# Fitting an antibody to mouse Cystatin-A

The surface of mouse Cystatin-A covered by this antibody Fv runs from a helix across neighboring strands to their loops and the chain's tail. It offers acidic side chains, exposed backbone and several aromatic rings.

Target sequence: MIPGGLTEARPATAEVQEIADRVKAQLEEETNEKYEIFKAVEYKTQVVAGVNYFIKMDVGGGCFTHIKVFKDLSGKNNLELTGYQTNKTEDDELTYF

Starting design: VH: QVQLQESGPGLVKPSETLSLTCTVSGFSVSSYRLHWVRQAPGKGLEWLGVILPSGNIYYNTPFTSRLTISVDTSKNQFSLKLSSVTAADTAVYYCARGGVYGMHHWGQGTLVTVSS VL: EIVLTQSPDFQSVTPKEKVTITCRASQSVYKNLHWYQQKPDQSPKLLIKHTSESVSGIPSRFSGSGSGTDFTLTINSLEAEDAATYYCQQNEDFPLTFGQGTKLEIK

The predicted pose of the binder on its target:
Amino acid sequence: MIPGGLTEARPATAEVQEIADRVKAQLEEETNEKYEIFKAVEYKTQVVAGVNYFIKMDVGGGCFTHIKVFKDLSGKNNLELTGYQTNKTEDDELTYF
Amino acid sequence: QVQLQESGPGLVKPSETLSLTCTVSGFSVSSYRLHWVRQAPGKGLEWLGVILPSGNIYYNTPFTSRLTISVDTSKNQFSLKLSSVTAADTAVYYCARGGVYGMHHWGQGTLVTVSS
Amino acid sequence: EIVLTQSPDFQSVTPKEKVTITCRASQSVYKNLHWYQQKPDQSPKLLIKHTSESVSGIPSRFSGSGSGTDFTLTINSLEAEDAATYYCQQNEDFPLTFGQGTKLEIK
Repeated sequence: MIPGGLTEARPATAEVQEIADRVKAQLEEETNEKYEIFKAVEYKTQVVAGVNYFIKMDVGGGCFTHIKVFKDLSGKNNLELTGYQTNKTEDDELTYF
Repeated sequence: QVQLQESGPGLVKPSETLSLTCTVSGFSVSSYRLHWVRQAPGKGLEWLGVILPSGNIYYNTPFTSRLTISVDTSKNQFSLKLSSVTAADTAVYYCARGGVYGMHHWGQGTLVTVSS
Repeated sequence: EIVLTQSPDFQSVTPKEKVTITCRASQSVYKNLHWYQQKPDQSPKLLIKHTSESVSGIPSRFSGSGSGTDFTLTINSLEAEDAATYYCQQNEDFPLTFGQGTKLEIK
């Protein structure tokens, strides 16, 4: 994997929110949380053998969580939660992780 | 409580198929990353493969032609079949449940000996 | 394939000492590096996840650090029960790989 293939940050769209929602249960299990607020605010992408989405999630209370979701193009919309970083702030930049 | 238990024959003849089952409790096999890992006597850990919640399966390179990992959701089990075994396949075989970061829960392991 | 190389292969250590074990990756794994402990005749046990994150039930004397290609597991004030083999493992890219292991023995 070549580092630095991330796009610039863009505002989250309804499509990005849908991607986040599809991995919400897996993230809740990983973090042992129940997110009453789970709003995608911005995202970056990286093209690989599919697409990596790096999404900044507003989880309420001034807290943000960054998630990494792999979208497998060969598997017809298979999605996998592949990373997360909790306890982020609104100003923390999405980076590769 | 999360538990994993390997089962299967302890002795397999060369050229035959090694078949193991991991029976799990405390979670659904469809919801987690499920790994097989082995350890030859006196040697290190060797990752064999994983099935992801998506259903995608990845195998370690030397095993792509011989190894099959499968899931039976109705029995809450997942399985390993390794064909055409040789003495080099003698090892303790572990099943493990992983998350995004690391393998958090392991079975106790079962020794499989490949011998005439 | 990402090769993980641990150092040392073997170390004889005295209780209460600080012990460090290193893991070097053949290419960057960013922070996707985890540490396991395996005592004789036991299954491996996850010690440290994602480079430095704690795991429930693991004594605080175990810590991890690093990024990219160079990683360290540190045991502050070694206890006799820490005699074991330690493995690093990466999940940045398939196939997942383990280091060759570092065996710690108590003098």

All structures here are computed, and every outcome is a prediction scored at the modelled interface, with nothing measured. Numbering is sequential along each chain. Binder residues are marked VH or VL, and unmarked residues are the target's. Each trial mutates the incumbent, the best design so far.

## Around Glu80 and the target's tail

Problem 1. VH Pro53 grazes Glu80, VH Val100 lies against Glu30 and Leu81 through Tyr84, and VL Val55 has no steady contact. What does VH Pro53Thr + VH Val100Ile + VL Val55Leu do?

Solution. It scores about level with the start, which stays. Threonine hydrogen-bonds to Glu80 and isoleucine keeps most of valine's contacts, but VH Asn56 loses its bond to Asp72. Gains and losses may cancel.

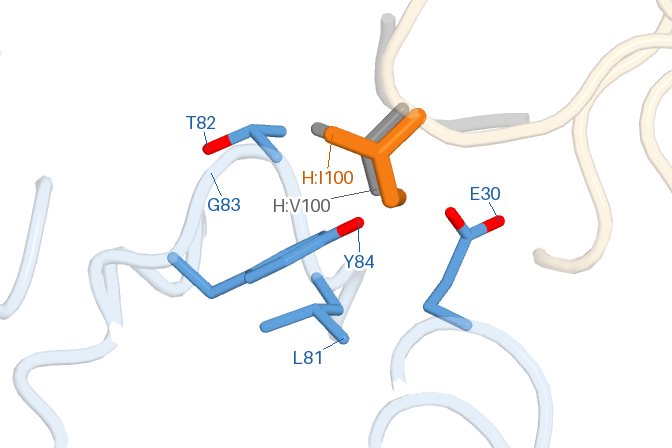
VH Val100Ile, old side chain gray and new orange, with target Glu30 and Leu81 through Tyr84 in blue. Only one of the repeated predictions is pictured each time, with dashes for its possible hydrogen bonds; a bond that most other predictions lack is treated as absent in the text.

Problem 2. VH Tyr32, VH Ser54 and VL Glu92 hydrogen-bond to Glu29, Glu80 and Tyr96, respectively. How does VH Tyr32Lys + VH Ser54Asn + VL Glu92Leu fare?

Solution. It comes out far behind in the prediction. The binder cannot be placed reliably, so contacts offer no explanation.

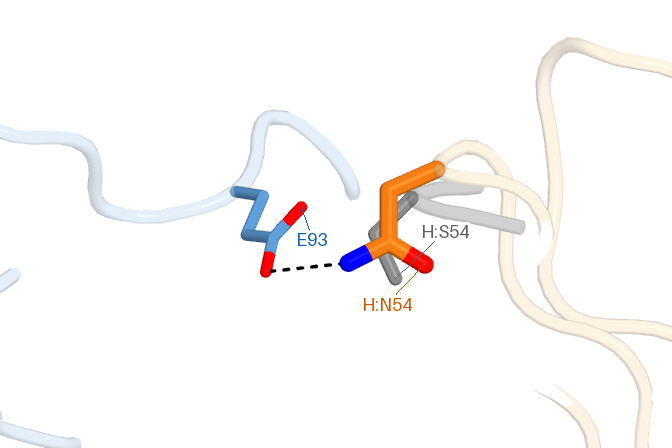
VH Ser54Asn near target Glu93, with the old binder overlaid on the new pose.

Problem 3. VH Ser54 touches Asn78 and Glu80, while VL Asn91 and VL Phe94 lack steady partners. What about VH Ser54Asn + VL Asn91Ser + VL Phe94Arg?

Solution. This scores above the start and becomes the incumbent. The new asparagine bonds to Leu79's backbone, serine finds no partner, and arginine forms a salt bridge with Glu80. Charge pairing plausibly helps, though no mutation is isolated.

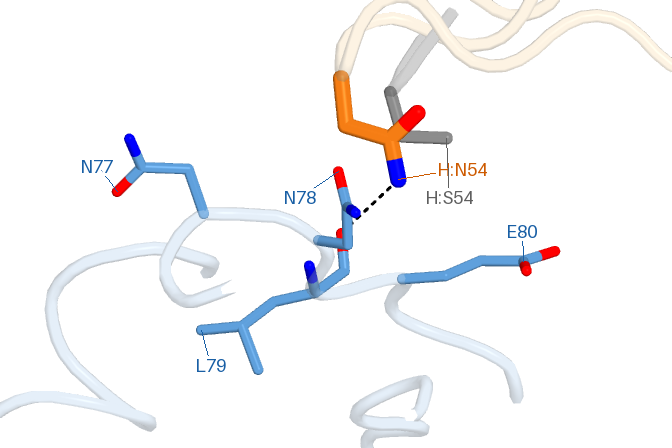
VH Ser54Asn beside target Asn77 through Glu80.

Problem 4. VH Tyr32 bonds to Glu29, VL Tyr30 rests on Tyr96, and VL Glu92 now only brushes that ring. Where does VH Tyr32Lys + VL Tyr30Val + VL Glu92Leu land?

Solution. It comes out ahead, and all three mutations carry forward. Lysine forms a salt bridge with Glu29, valine meets Tyr96 and Phe97, and leucine skims Lys68 and Tyr96. VH Tyr58 also gains a bond to Asp72. Positive charge probably suits the acidic helix, and hydrocarbon the aromatic tail. Two of these mutations appeared in trial 2, so their company matters.

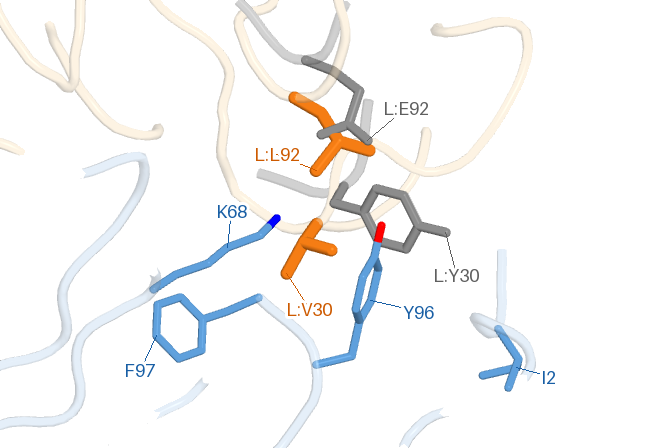
VL Tyr30Val + VL Glu92Leu with target Ile2, Lys68, Tyr96 and Phe97.

Problem 5. VH Leu52 lies against Glu80. What happens with the polar replacement VH Leu52Asn?

Solution. The design scores below the incumbent. Asparagine hydrogen-bonds to Glu80, but leucine's packing disappears and VL Val30 loses Phe97. The new bond may not repay the cost of stripping water from two polar groups.

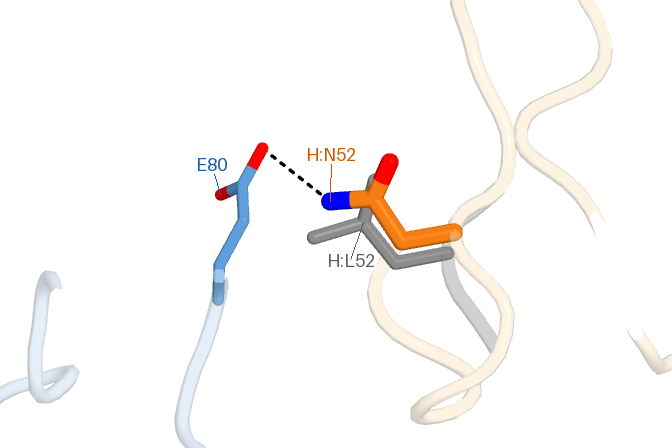
VH Leu52Asn beside target Glu80.

## The strand at Tyr84 and the VL rim

Problem 6. VH Asn54 bonds to Leu79's backbone, VH Tyr101 covers Gly83 and Tyr84 while bonding to the latter's backbone, and VL Leu92 skims Lys68 and Tyr96. What follows from VH Asn54Ser + VH Tyr101Thr + VL Leu92Ile?

Solution. It falls far behind, with no dependable binding geometry. Threonine's inability to match tyrosine's reach is one possible cause.

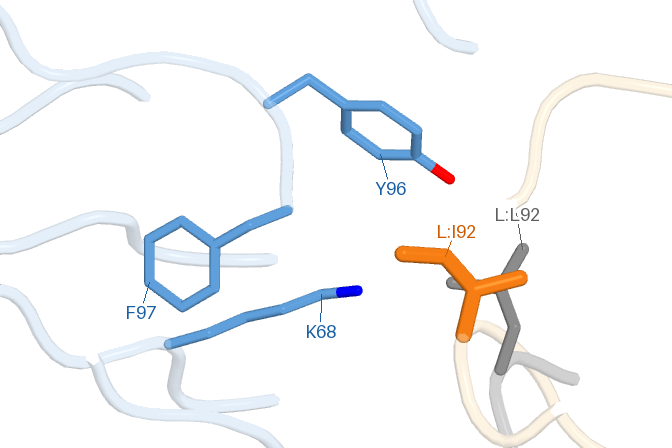
VL Leu92Ile with target Lys68, Tyr96 and Phe97.

Problem 7. VL Asp93 has no lasting contact. Does lengthening it through VL Asp93Glu matter?

Solution. The prediction is essentially unchanged, and the incumbent stays. Glutamate merely grazes Met1, while VH Arg33 trades a salt bridge with Glu80 for a hydrogen bond to Gln26.

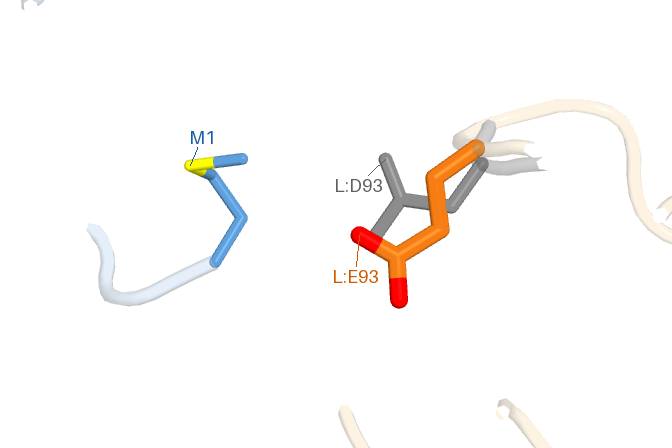
VL Asp93Glu near target Met1.

Problem 8. VL Val55 also sits clear of the target. What does VL Val55Leu do alone?

Solution. It roughly ties and is set aside. Leucine makes no steady contact either. VH Arg33 changes partners just as in trial 7, suggesting that such distant shifts reflect variation between predictions.

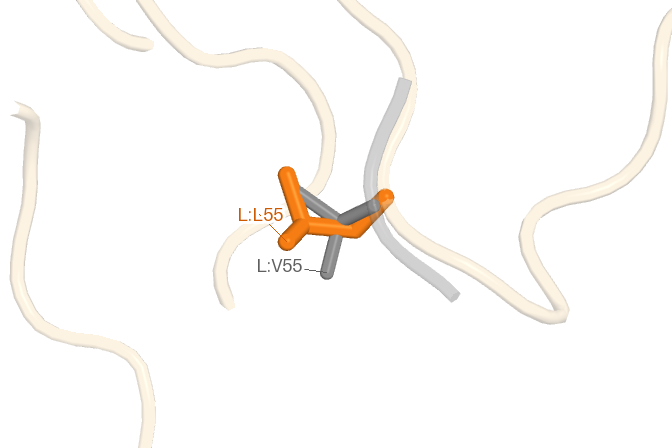
VL Val55Leu, with no target residue near enough to draw.

Problem 9. VH Val100 nestles among Glu30, Leu81, Thr82 and Tyr84. VH Tyr101 covers Gly83 and Tyr84, and VL His50 brushes Tyr84. How does VH Val100Arg + VH Tyr101Ile + VL His50Ile compare?

Solution. It scores far below the incumbent, and its placement is uncertain. Arginine may crowd valine's site, and isoleucine cannot supply tyrosine's hydrogen bond, but the effects cannot be separated.

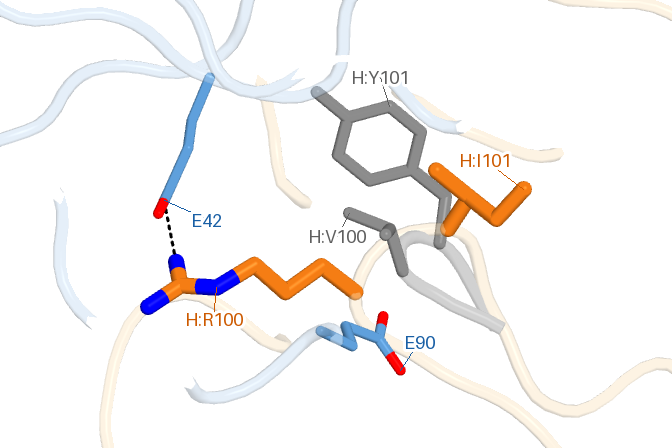
VH Val100Arg + VH Tyr101Ile near target Glu42 and Glu90, with the old binder overlaid on the new pose.

## The helix and the Asp72 loop

Problem 10. VH Gly99 scarcely reaches Glu30. What comes of VH Gly99Lys?

Solution. Lysine comes out ahead in the prediction and joins the incumbent. It lies against Glu30, while VH Arg33 gains a salt bridge to that residue and VH Lys32 settles against Glu29. Filling the space beside the helix seems useful, perhaps aided by charge.

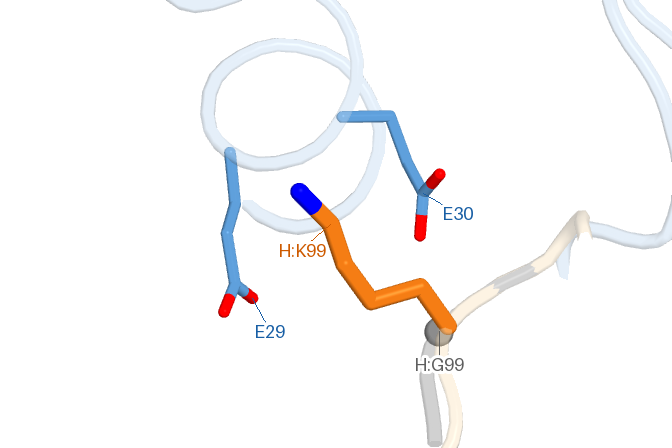
VH Gly99Lys beside target Glu29 and Glu30.

Problem 11. VH Lys99 touches Glu30, VH Val100 sits between helix and strand, and VL Arg94 pairs with Glu80. What of VH Lys99Arg + VH Val100Asp + VL Arg94Met?

Solution. The variant lands far behind, without a trustworthy pose. Placing an acid near Glu30 and removing Glu80's charged partner could both contribute.

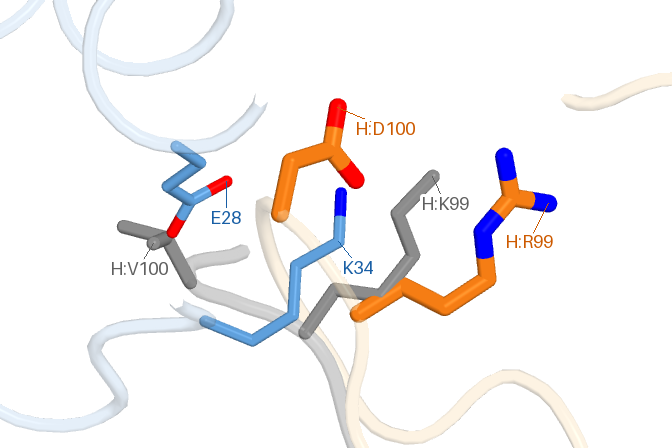
VH Lys99Arg + VH Val100Asp near target Glu28 and Lys34, with the old binder overlaid on the new pose.

Problem 12. VH Asn56 lightly touches Asp72, Ser74 and Asn78. Does VH Asn56Met shift the prediction?

Solution. Hardly at all, so asparagine stays. Methionine rests on Asp72, while VH Arg33 loses its bridge to Glu30. Extra packing on this polar loop apparently brings little net gain.

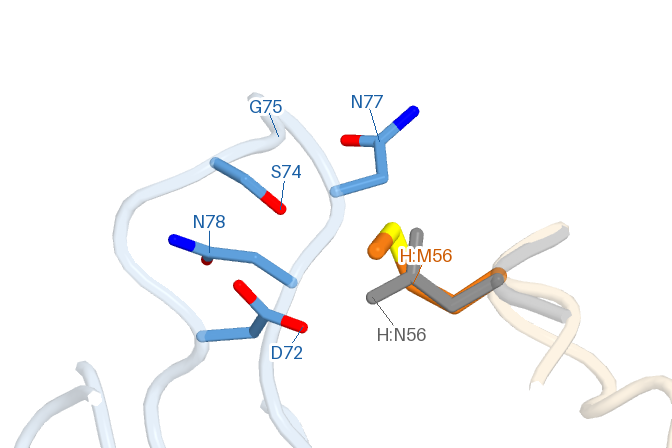
VH Asn56Met with target Asp72, Ser74, Gly75, Asn77 and Asn78.

Problem 13. VH Lys99 lies along Glu30. How does a ring fare there, in VH Lys99His?

Solution. The two score about level, and lysine remains. Histidine keeps the packing and adds a hydrogen bond to Glu30, though VH Arg33's bridge there goes. Since histidine is mostly neutral, occupying this space may matter more than carrying a full charge.

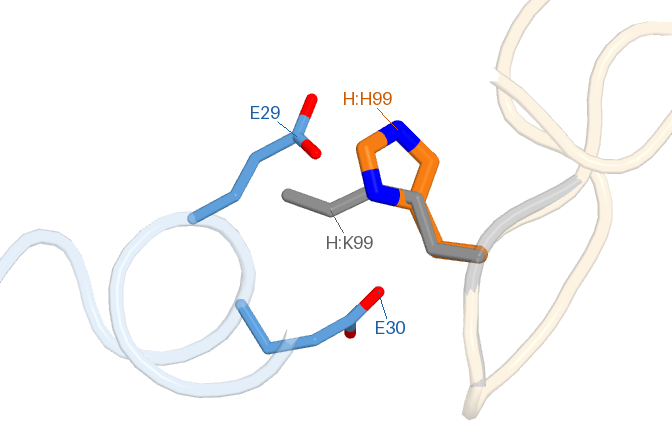
VH Lys99His beside target Glu29 and Glu30.

## The Leu79 backbone and the wider interface

Problem 14. VH Asn54 contacts Asn77 and Leu79, VH Lys99 meets Glu30, and VL Val30 touches Tyr96 and Phe97. Where does the reversion VH Asn54Ser + VH Lys99Gly + VL Val30Tyr score?

Solution. Far below the incumbent. Serine touches Asn78 and tyrosine keeps both aromatic partners, but glycine barely reaches Glu30 and VH Arg33 loses its bridge there. Trial 10 suggests that the glycine explains at least part of the drop.

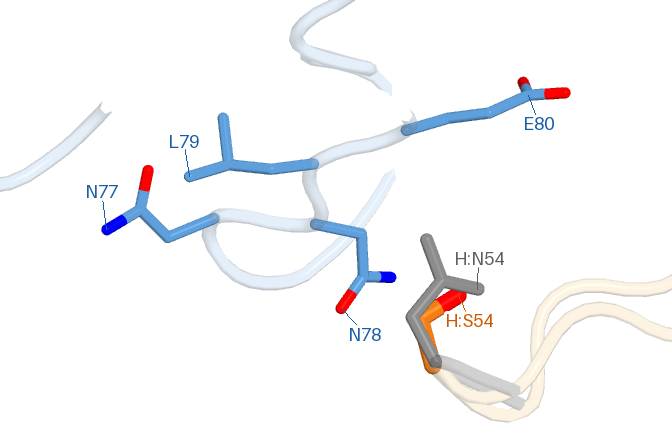
VH Asn54Ser beside target Asn77 through Glu80.

Problem 15. VH Arg33 bridges Glu30 and Glu80 and bonds to Leu81's backbone. VH Asn54 bonds to Leu79, and VH Tyr58 to Asp72. What does VH Arg33Tyr + VH Asn54Gln + VH Tyr58Glu yield?

Solution. It comes out far behind, with no reliable docking. Removing a positive charge and adding a negative one probably suits this acidic surface poorly.

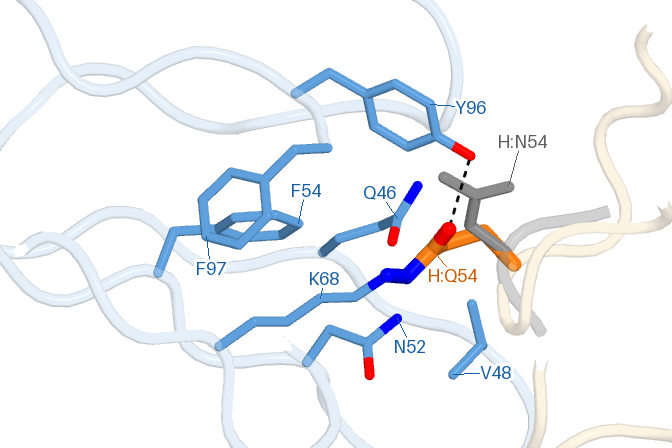
VH Asn54Gln near target Gln46, Phe54, Tyr96 and Phe97, with the old binder overlaid on the new pose.

Problem 16. VH Asn54 touches Asn77 and bonds to Leu79's backbone. What does VH Asn54Ser do by itself?

Solution. It scores on a par with the incumbent, which stays. Serine only brushes Asn78, but VH Asn56 gains bonds to Asp72 and Asn78, perhaps compensating. This mutation alone is therefore unlikely to explain trials 6 and 14.

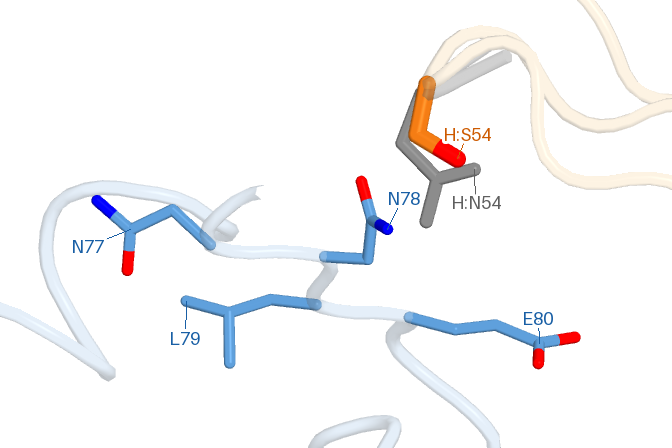
VH Asn54Ser with target Asn77, Asn78, Leu79 and Glu80.

Problem 17. VH Lys99 meets Glu30, VL Leu92 skims Lys68 and the aromatic tail, and VL Arg94 pairs with Glu80. How does VH Lys99Tyr + VL Leu92Ile + VL Arg94Ile do?

Solution. The prediction puts it far behind. Tyrosine covers Glu29 and Glu30 and VL Ile92 meets Tyr96, but VL Ile94 has no steady partner. The lost salt bridge is a reasonable suspect, though unproven.

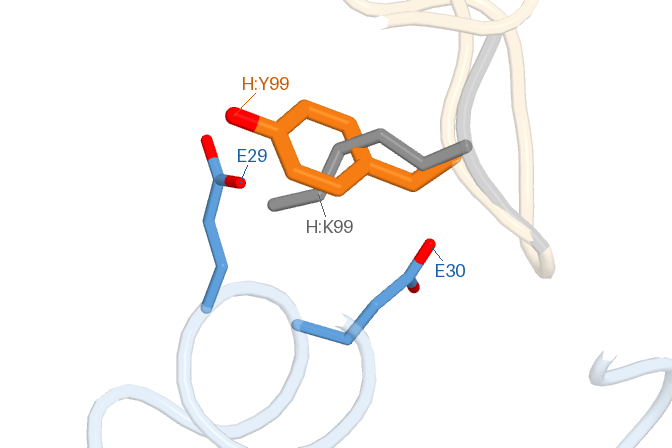
VH Lys99Tyr beside target Glu29 and Glu30.

Problem 18. VH Asn54 and VH Tyr101 bond to the backbones of Leu79 and Tyr84, respectively, while VL Asp93 lacks a partner. What results from VH Asn54Ser + VH Tyr101Ile + VL Asp93Glu?

Solution. It scores far below the incumbent. Serine contacts Lys76 and Asn78, and glutamate stays free. Isoleucine still touches Tyr84 but loses Gly83 and the backbone bond. The other two mutations were each neutral alone, so losing tyrosine is the likeliest cause.

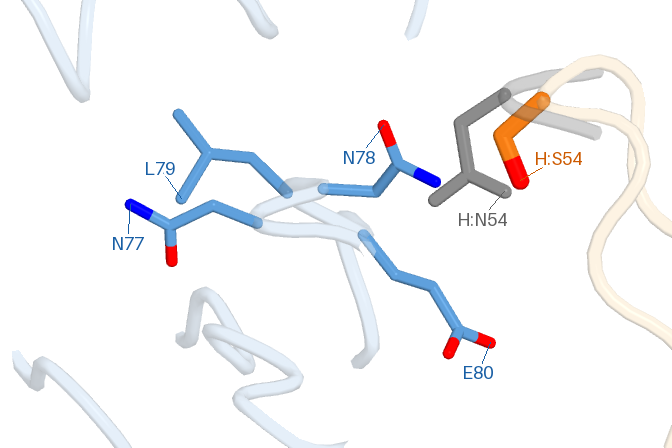
VH Asn54Ser near target Asn77 through Glu80.

## The whole interface

The best design comes from trial 10 and scores far above the start. It carries VH Tyr32Lys + VH Ser54Asn + VH Gly99Lys + VL Tyr30Val + VL Asn91Ser + VL Glu92Leu + VL Phe94Arg.

Final design: VH: QVQLQESGPGLVKPSETLSLTCTVSGFSVSSKRLHWVRQAPGKGLEWLGVILPNGNIYYNTPFTSRLTISVDTSKNQFSLKLSSVTAADTAVYYCARGKVYGMHHWGQGTLVTVSS VL: EIVLTQSPDFQSVTPKEKVTITCRASQSVVKNLHWYQQKPDQSPKLLIKHTSESVSGIPSRFSGSGSGTDFTLTINSLEAEDAATYYCQQSLDRPLTFGQGTKLEIK

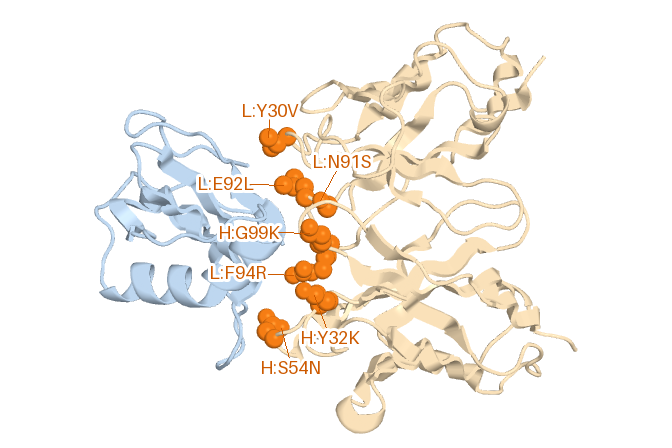
The final complex, with the target pale blue, the binder pale orange and side chains that differ from the start as orange spheres.

The predictions favor positive side chains facing the target's acids: VH Lys32 at Glu29, VH Arg33 between Glu30 and Glu80, and VL Arg94 at Glu80, although none was tested alone. At VH position 99 they favor a side chain that reaches Glu30, with lysine and histidine about equal.

They also favor close packing around those charges: VH Leu52 against Glu80, a branched hydrophobic residue at VH position 100, and VH Tyr101 along Gly83 and Tyr84. VL Val30 covers the aromatic tail and VH Tyr58 bonds to Asp72, while VH positions 54 and 56 and VL positions 55 and 93 tolerate the single mutations tried.

The predictions argue against asparagine at VH position 52. Less directly, through combined mutations, they also argue against shrinking VH Tyr101, putting a charge at VH position 100 or removing either arginine that faces Glu80.